# Building a minibinder around a tyrosine on thiamine-phosphate synthase

A tyrosine stands out from a helix of thiamine-phosphate synthase from Pseudomonadota, offering a flat ring to lean on and a hydroxyl for hydrogen bonding. Leucines and positively charged arginines lie nearby. Our 91-residue minibinder starts out facing this patch.

The target: MANLPPALSKPFPHCPDRLGLYAVLPSAEWVEQVLDHGVRTVQLRRKSADSGDLKQEIERAVAAGAKHDAQLFINDHWQAAVRAGAYGVHLGQEDVDTADLNAIAEAGLRLGLSTHGYYEMLKALHFKPSYLALGAVFPTTTKVMPTAPQGLSRLARYVRLLDGIVPLVAIGGVNGSVLQQVLSTGVGSAAVVRAITEAPELTSAISALQQEFAR

The starting binder: MSKEELEKKFKELLKKVEEGDGDPSVIAELLKVAAELSKKKGIDVSDPIDFKKLYKYFTSLSKELAERLALILAEEIEEAVEEIEEEEEEE

Predicted complex (target, then binder):
Amino acid sequence: MANLPPALSKPFPHCPDRLGLYAVLPSAEWVEQVLDHGVRTVQLRRKSADSGDLKQEIERAVAAGAKHDAQLFINDHWQAAVRAGAYGVHLGQEDVDTADLNAIAEAGLRLGLSTHGYYEMLKALHFKPSYLALGAVFPTTTKVMPTAPQGLSRLARYVRLLDGIVPLVAIGGVNGSVLQQVLSTGVGSAAVVRAITEAPELTSAISALQQEFAR
Amino acid sequence: MSKEELEKKFKELLKKVEEGDGDPSVIAELLKVAAELSKKKGIDVSDPIDFKKLYKYFTSLSKELAERLALILAEEIEEAVEEIEEEEEEE
Repeated sequence: MANLPPALSKPFPHCPDRLGLYAVLPSAEWVEQVLDHGVRTVQLRRKSADSGDLKQEIERAVAAGAKHDAQLFINDHWQAAVRAGAYGVHLGQEDVDTADLNAIAEAGLRLGLSTHGYYEMLKALHFKPSYLALGAVFPTTTKVMPTAPQGLSRLARYVRLLDGIVPLVAIGGVNGSVLQQVLSTGVGSAAVVRAITEAPELTSAISALQQEFAR
Repeated sequence: MSKEELEKKFKELLKKVEEGDGDPSVIAELLKVAAELSKKKGIDVSDPIDFKKLYKYFTSLSKELAERLALILAEEIEEAVEEIEEEEEEE
């Protein structure tokens, strides 16, 4: 019972094995600011907006990513990401079933996929993505999650399952107070939102988060 | 099969996998026994563990990945059973 996806015309390009601090950001302005502070893995995740503003925002974020030689991912909007020549795109499970994965691969974009359990991880591996995101680890209000928070013990098991197979990103409720525990599972990357976007002082917040990855 | 018979079978199959005797049929049987044991123990599998869906994909996995999965799910089951037994203890 080989449940292979439709044949891809070419594989998705690789991203670094360990993506490190992964900032998920609501605007191109945030992307520029965070890249200026030395973060090198970022995602543009827009809330709903009309398509005119979206195109310009994606193009601006892509230009900032290229300027800094960063791993920039566009959330959901794969057609605009392809047209803009983004480093990569990040898709959820619902979107991966409807997106033209061949078009993404043909354009040379990396693919990141959200997963929320063992089944979704194994299904996602059939697409040979550039990375997998694992979560939610902790309670979060940033995004509606399909499952309850999974915790550190479950995260560690996911890492043991997939270690050496695909780059992994922990996501969901991650901040400075829990980051070291997250990294102790062996995961090579952790995605944060509010730890950056709600930080009282951006420079010190980014420095503190980056120091946890250096340990 | 009774809870006791399932637990004995689970331990036997898990030992085979741990000793490197886990060919695909042994690992598949381990997952089936684990799923049945989960139901008899009343363990909630509505969360990220979905044994029916996992079994569907199991035969497409490399031997190494299938073995990792079987051992990890066995840990999930053992941990859940221990938590229930600790909650039910009276002293």

Every structure and outcome here is computed, and none has been checked by experiment.

That tyrosine is Y118. Residues numbered above 100 belong to the target, as do M1, A2 and L4; the others are the binder's. Each variant is built from the working design, the best so far, and compared with it.

## 1. Is P48E+S60V a predicted gain, loss or wash?

A loss. In a binder loop, P48 touches Q150 and makes a backbone hydrogen bond with Y118. Glutamate trades these for a salt bridge to R154, while V60 on helix 3 settles against H126.

Meanwhile, I49 and L54 come off Y118, and R68 loses its bond to the R160 backbone. The new contacts apparently cannot cover those losses, so we keep the starting design.

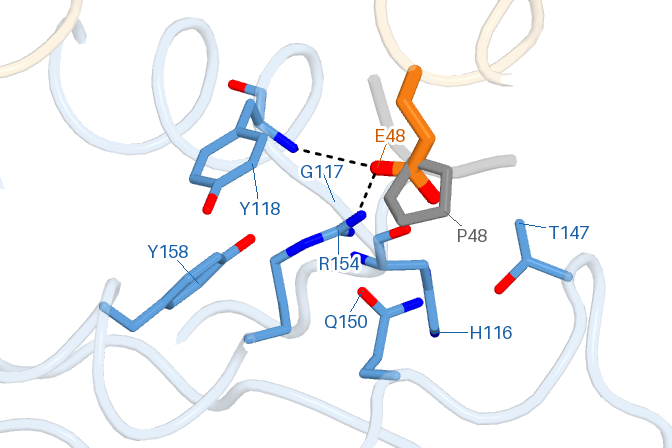
P48E near the target's Y118, Q150 and R154, with the old side chain gray, the new one orange and target residues blue. These views use one predicted model apiece and draw its polar contacts as dashes; the discussion ignores those that don't recur across predictions.

## 2. What is the predicted effect of Y55F on binding?

Neutral. Neither ring makes steady contact with the target from this spot on helix 3, which probably explains why the hydroxyl is not missed. The working design stands.

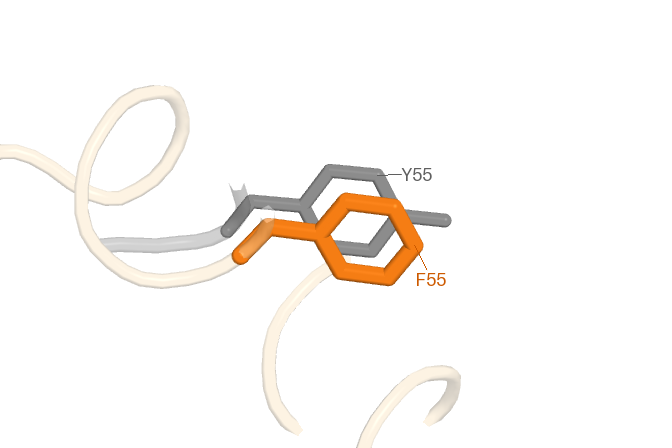
Y55F, with no target residue close enough to draw.

## 3. Would P48I+I72V be expected to hold the target more firmly?

Yes, more firmly. Isoleucine at 48 gives up proline's backbone bond and Q150 contact, but lies against Y118 and R154. On helix 4, the smaller V72 keeps Y118 and R157 while releasing R160 and L161. E75 now also rests against R157.

A greasy side chain may suit the tyrosine ring and arginine stem beside position 48, though neither swap is tested alone. Both enter the working design.

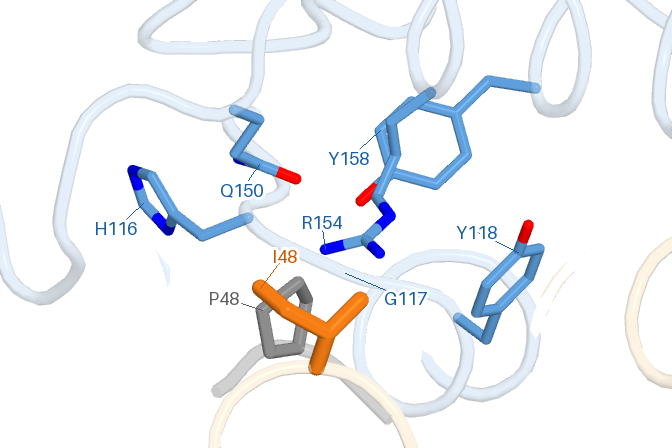
P48I beside the target's Y118, Q150 and R154.

## 4. How does D47E alter recognition in the model?

Hardly at all. The loop residue D47 only grazes T147, and the longer glutamate finds no steady partner. There seems little to lose here, and the swap is left behind.

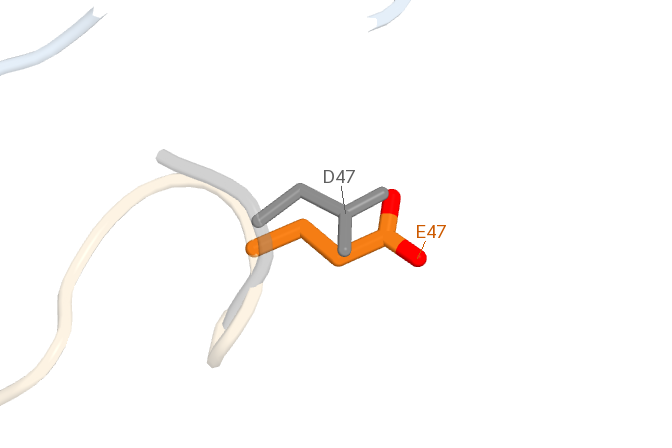
D47E, with no target residue within drawing range.

## 5. Does R68M+E76Q look like a gain or a loss for predicted binding?

A large loss, with no reliable placement on the target. In the working design, R68 on helix 4 hydrogen-bonds to the backbone of R160, L161 and D163, which methionine's side chain cannot do. Along the same helix, E76 bonds to Y118 and forms salt bridges with R154 and R157, and glutamine lacks the charge for those bridges.

Either swap could be responsible, and both are dropped.

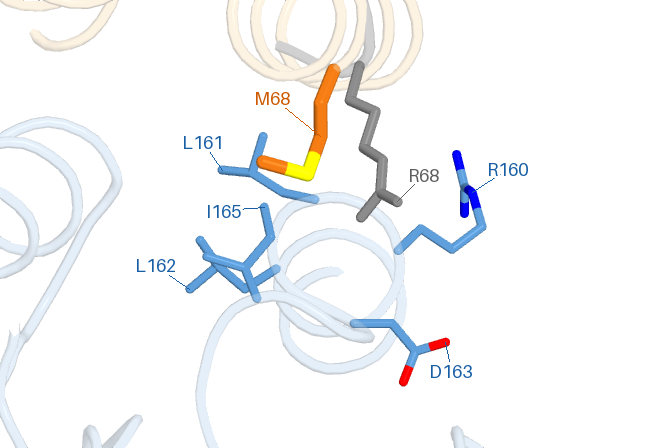
R68M near the target's R160, L161 and D163, with the variant laid onto the earlier design's pose.

## 6. A quick check on A34I: computed gain, loss or wash?

A gain. Position 34, on helix 2, has no steady target contact before or after. The difference appears at I48, which regains the backbone bond to Y118 but stops packing against it.

The larger side chain might adjust the binder's own fold, though the contacts do not establish why this helps. A34I joins the working design.

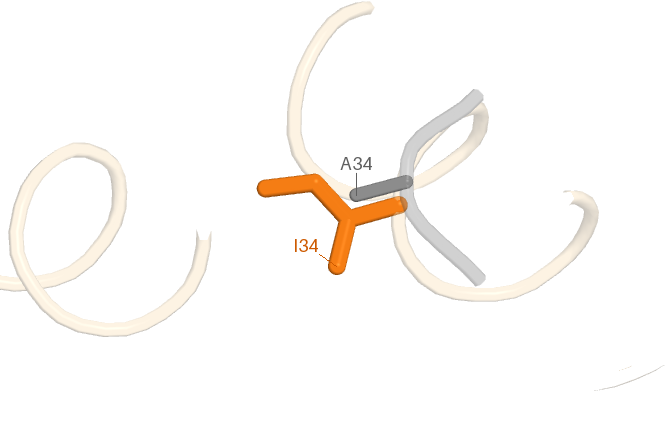
A34I, with no target residue near enough to show.

## 7. What effect is L54I+E76V predicted to have on binding?

Roughly none. I54 on helix 3 keeps Y119 and L122 but leaves Y118. V76 loses glutamate's hydrogen bond and salt bridges, retaining only a contact with R157.

Neighbours may compensate: D47 pairs with R154, I48 leans on Y118 again, and Y57 meets H126. E76 is therefore replaceable in at least this setting, but the working design stays as it is.

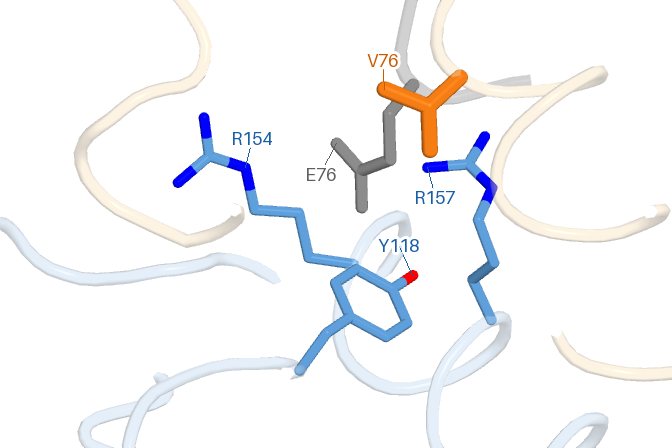
E76V facing the target's Y118, R154 and R157.

## 8. With E75R+E76K, would the modelled grip be firmer?

No, far weaker, and no convincing complex emerges. E75 normally pairs with R157 and R160, and E76 with R154 and R157. Reversing both charges aims positive groups at a positive patch, so repulsion is the likely cause. Neither swap is kept.

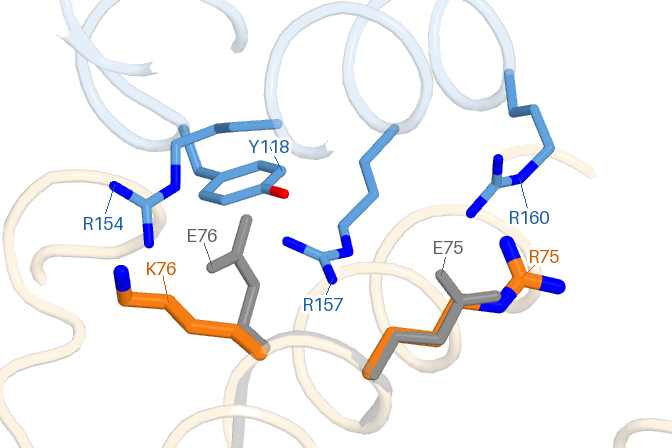
E75R+E76K near the target's R154, R157 and R160, with the variant overlaid on the earlier design's pose.

## 9. What does K53G do to predicted recognition?

It leaves it about the same. K53 on helix 3 lies against Y119, which glycine can only brush. D50 now contacts that tyrosine and may make up the difference. We stay with lysine.

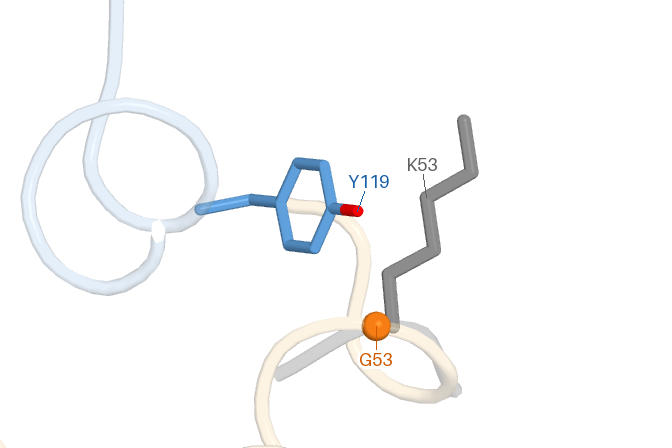
K53G next to the target's Y119.

## 10. Would you call E76A+E83I a gain or a loss in the model?

A loss. Alanine keeps a contact with R157 but gives up E76's salt bridges and its hold on Y118. Position 83, farther along helix 4, has no steady partner either way.

I48 also loses its backbone bond, I49 leaves Y118, and E75 stops packing against R157. Unlike in the valine variant, no new contacts appear, which may explain the difference. The pair is discarded.

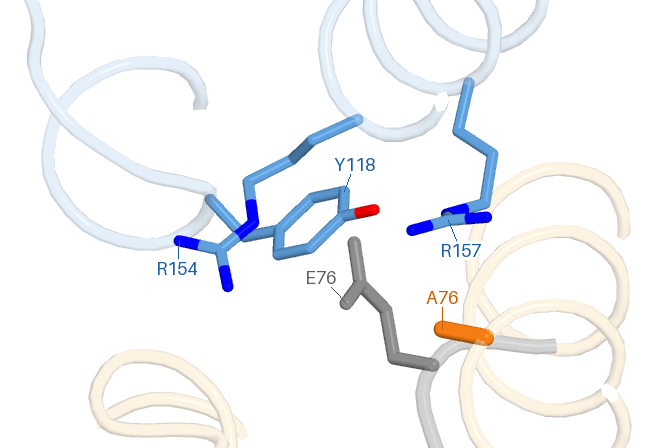
E76A opposite the target's Y118, R154 and R157.

## 11. Gain, loss or wash: what is predicted for L61I+E75F?

A large loss, leaving no trustworthy binding pose. L61, in the loop before helix 4, normally touches L122, and isoleucine changes its shape. Phenylalanine at 75 removes the charge that pairs with R157 and R160.

The missing salt bridges are a plausible cause, but L61I cannot be cleared. The working design is unchanged.

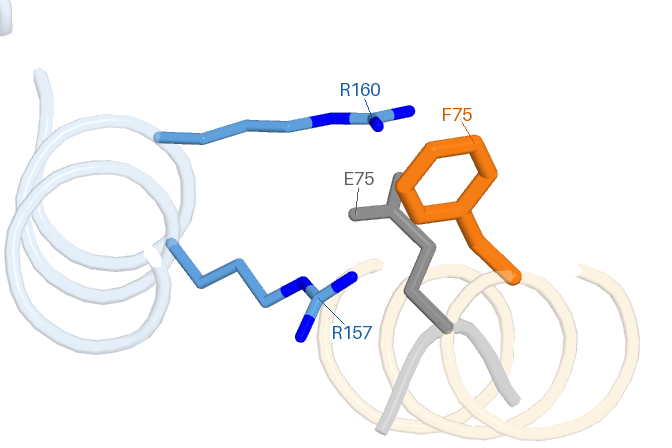
E75F near the target's R157 and R160, with the variant placed on the earlier design's pose.

## 12. How does L54I+Y57I affect predicted binding?

Positively. I54 narrows its contacts to Y119, releasing Y118 and L122. Also on helix 3, I57 keeps the tyrosine's contacts with L4 and Y119 but exchanges K123 for L122. L65 on helix 4 reaches L122 too.

Compact, greasy side chains may fit better around that leucine, although the credit belongs to the pair. Both are carried forward.

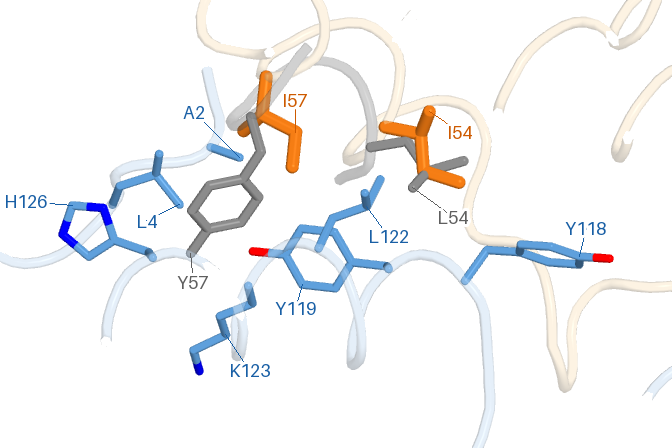
L54I+Y57I among the target's L4, Y118, Y119, L122 and K123.

## 13. Would K56R+E76P be expected to tighten the hold?

No, it is predicted to be far looser. Position 56 on helix 3 has no steady target contact with either residue. P76 touches only R157, losing glutamate's polar bonds, and proline tends to disrupt helices.

I48 comes away from Y118 and R154, and I54 from Y119. D47 gains a salt bridge to R154, apparently too little to compensate. Both swaps are set aside.

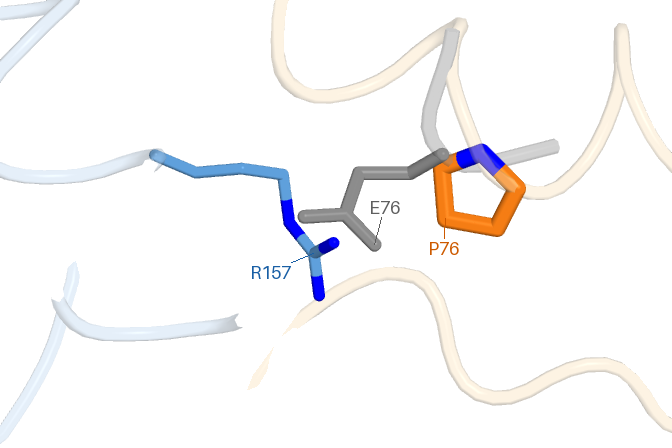
E76P by the target's R157, with the old binder laid onto the new pose.

## 14. How does K56A+E87A change modelled recognition?

It makes little difference. Neither position 56 nor position 87, near the end of helix 4, steadily touches the target before or after. Their charges seem dispensable, and the working design stands.

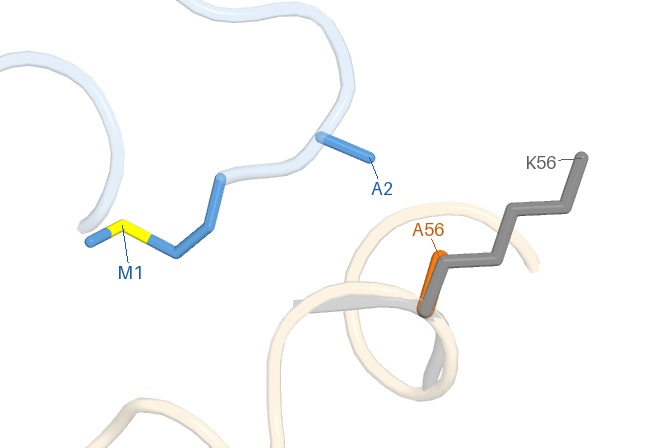
K56A with the target's M1 and A2.

## 15. Is I57S+E79L likely a gain or a loss for predicted binding?

Seemingly neither. Serine leaves L4 and L122 and only skims Y119, while L65 also loses L122. On helix 4, L79 replaces a salt bridge to R157 with faint contacts to S153 and R157.

I48 picks up G117, but the contacts do not really explain why these losses cost so little. We keep I57 and E79.

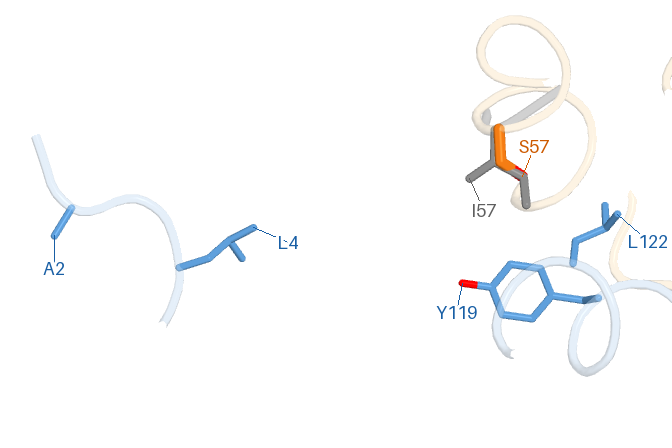
I57S near the target's L4, Y119 and L122.

## 16. Does K53T+E76M compute as a gain, loss or wash?

A large loss, with the binder's position left uncertain. Threonine shortens the side chain resting on Y119, and methionine cannot reproduce E76's salt bridges to R154 and R157.

Since position 53 tolerates even glycine, suspicion falls on E76M, though valine's result shows that lost charge cannot be the whole story. Neither swap stays.

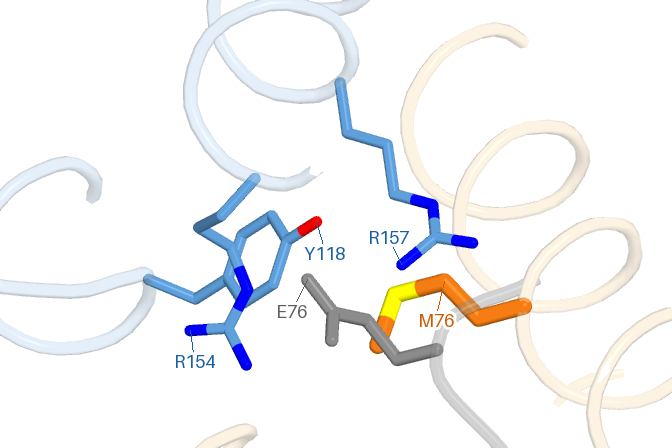
E76M near the target's Y118, R154 and R157.

## 17. What is the predicted effect of K53G on the current working design?

Neutral. With I54 and I57 now nearby, glycine still makes only glancing contact with Y119. D50 again takes up that tyrosine, and L69 on helix 4 adds a contact with Y118, perhaps offsetting the loss. Lysine remains.

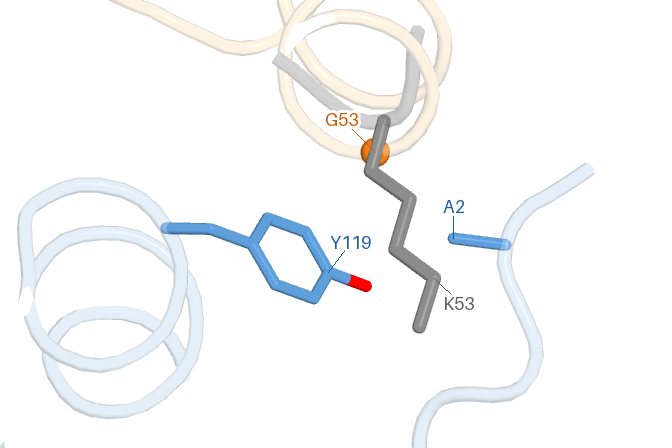
K53G with the target's A2 and Y119.

## What this target wants

The best design comes from variant 12 and carries A34I+P48I+L54I+Y57I+I72V. It has a confidently modelled interface and is predicted to bind far better than the start.

Its sequence: MSKEELEKKFKELLKKVEEGDGDPSVIAELLKVIAELSKKKGIDVSDIIDFKKIYKIFTSLSKELAERLALVLAEEIEEAVEEIEEEEEEE

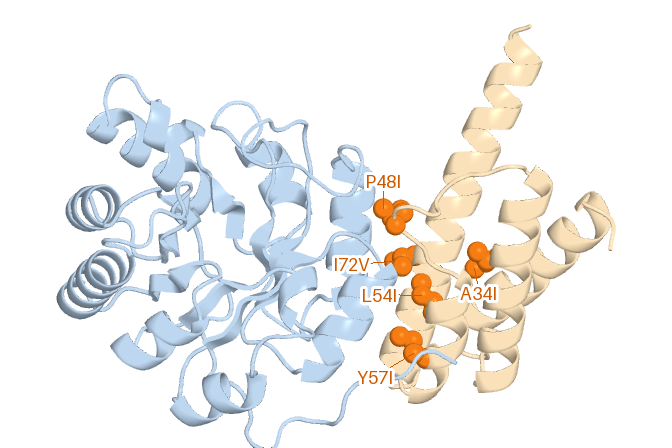
The final complex, with the target pale blue, the binder pale orange and side chains that differ from the start as orange spheres.

The predictions favor greasy side chains across the target's tyrosines and leucines. I49, V72 and L73 surround Y118, while I48 bonds to its backbone and leans on R154. I54 and I57 cover Y119, and L61, L65 and L69 cover L122, with the last two also reaching L161. Isoleucine is favored at 34 as well, despite making no steady target contact.

Beside that patch, the models favor acids at 75 and 76 facing R154, R157 and R160, with E76 also bonding to Y118. They support keeping R68, which holds the backbone at R160, L161 and D163. This evidence comes from paired swaps, and one variant with valine at 76 breaks even.

Positions 47, 53, 55, 56, 79 and 87 look more forgiving, and 57 accepts serine in one pairing. The predictions argue against positive charges facing the arginines, proline at 76, and changes that loosen the loop from Y118 without enough in return.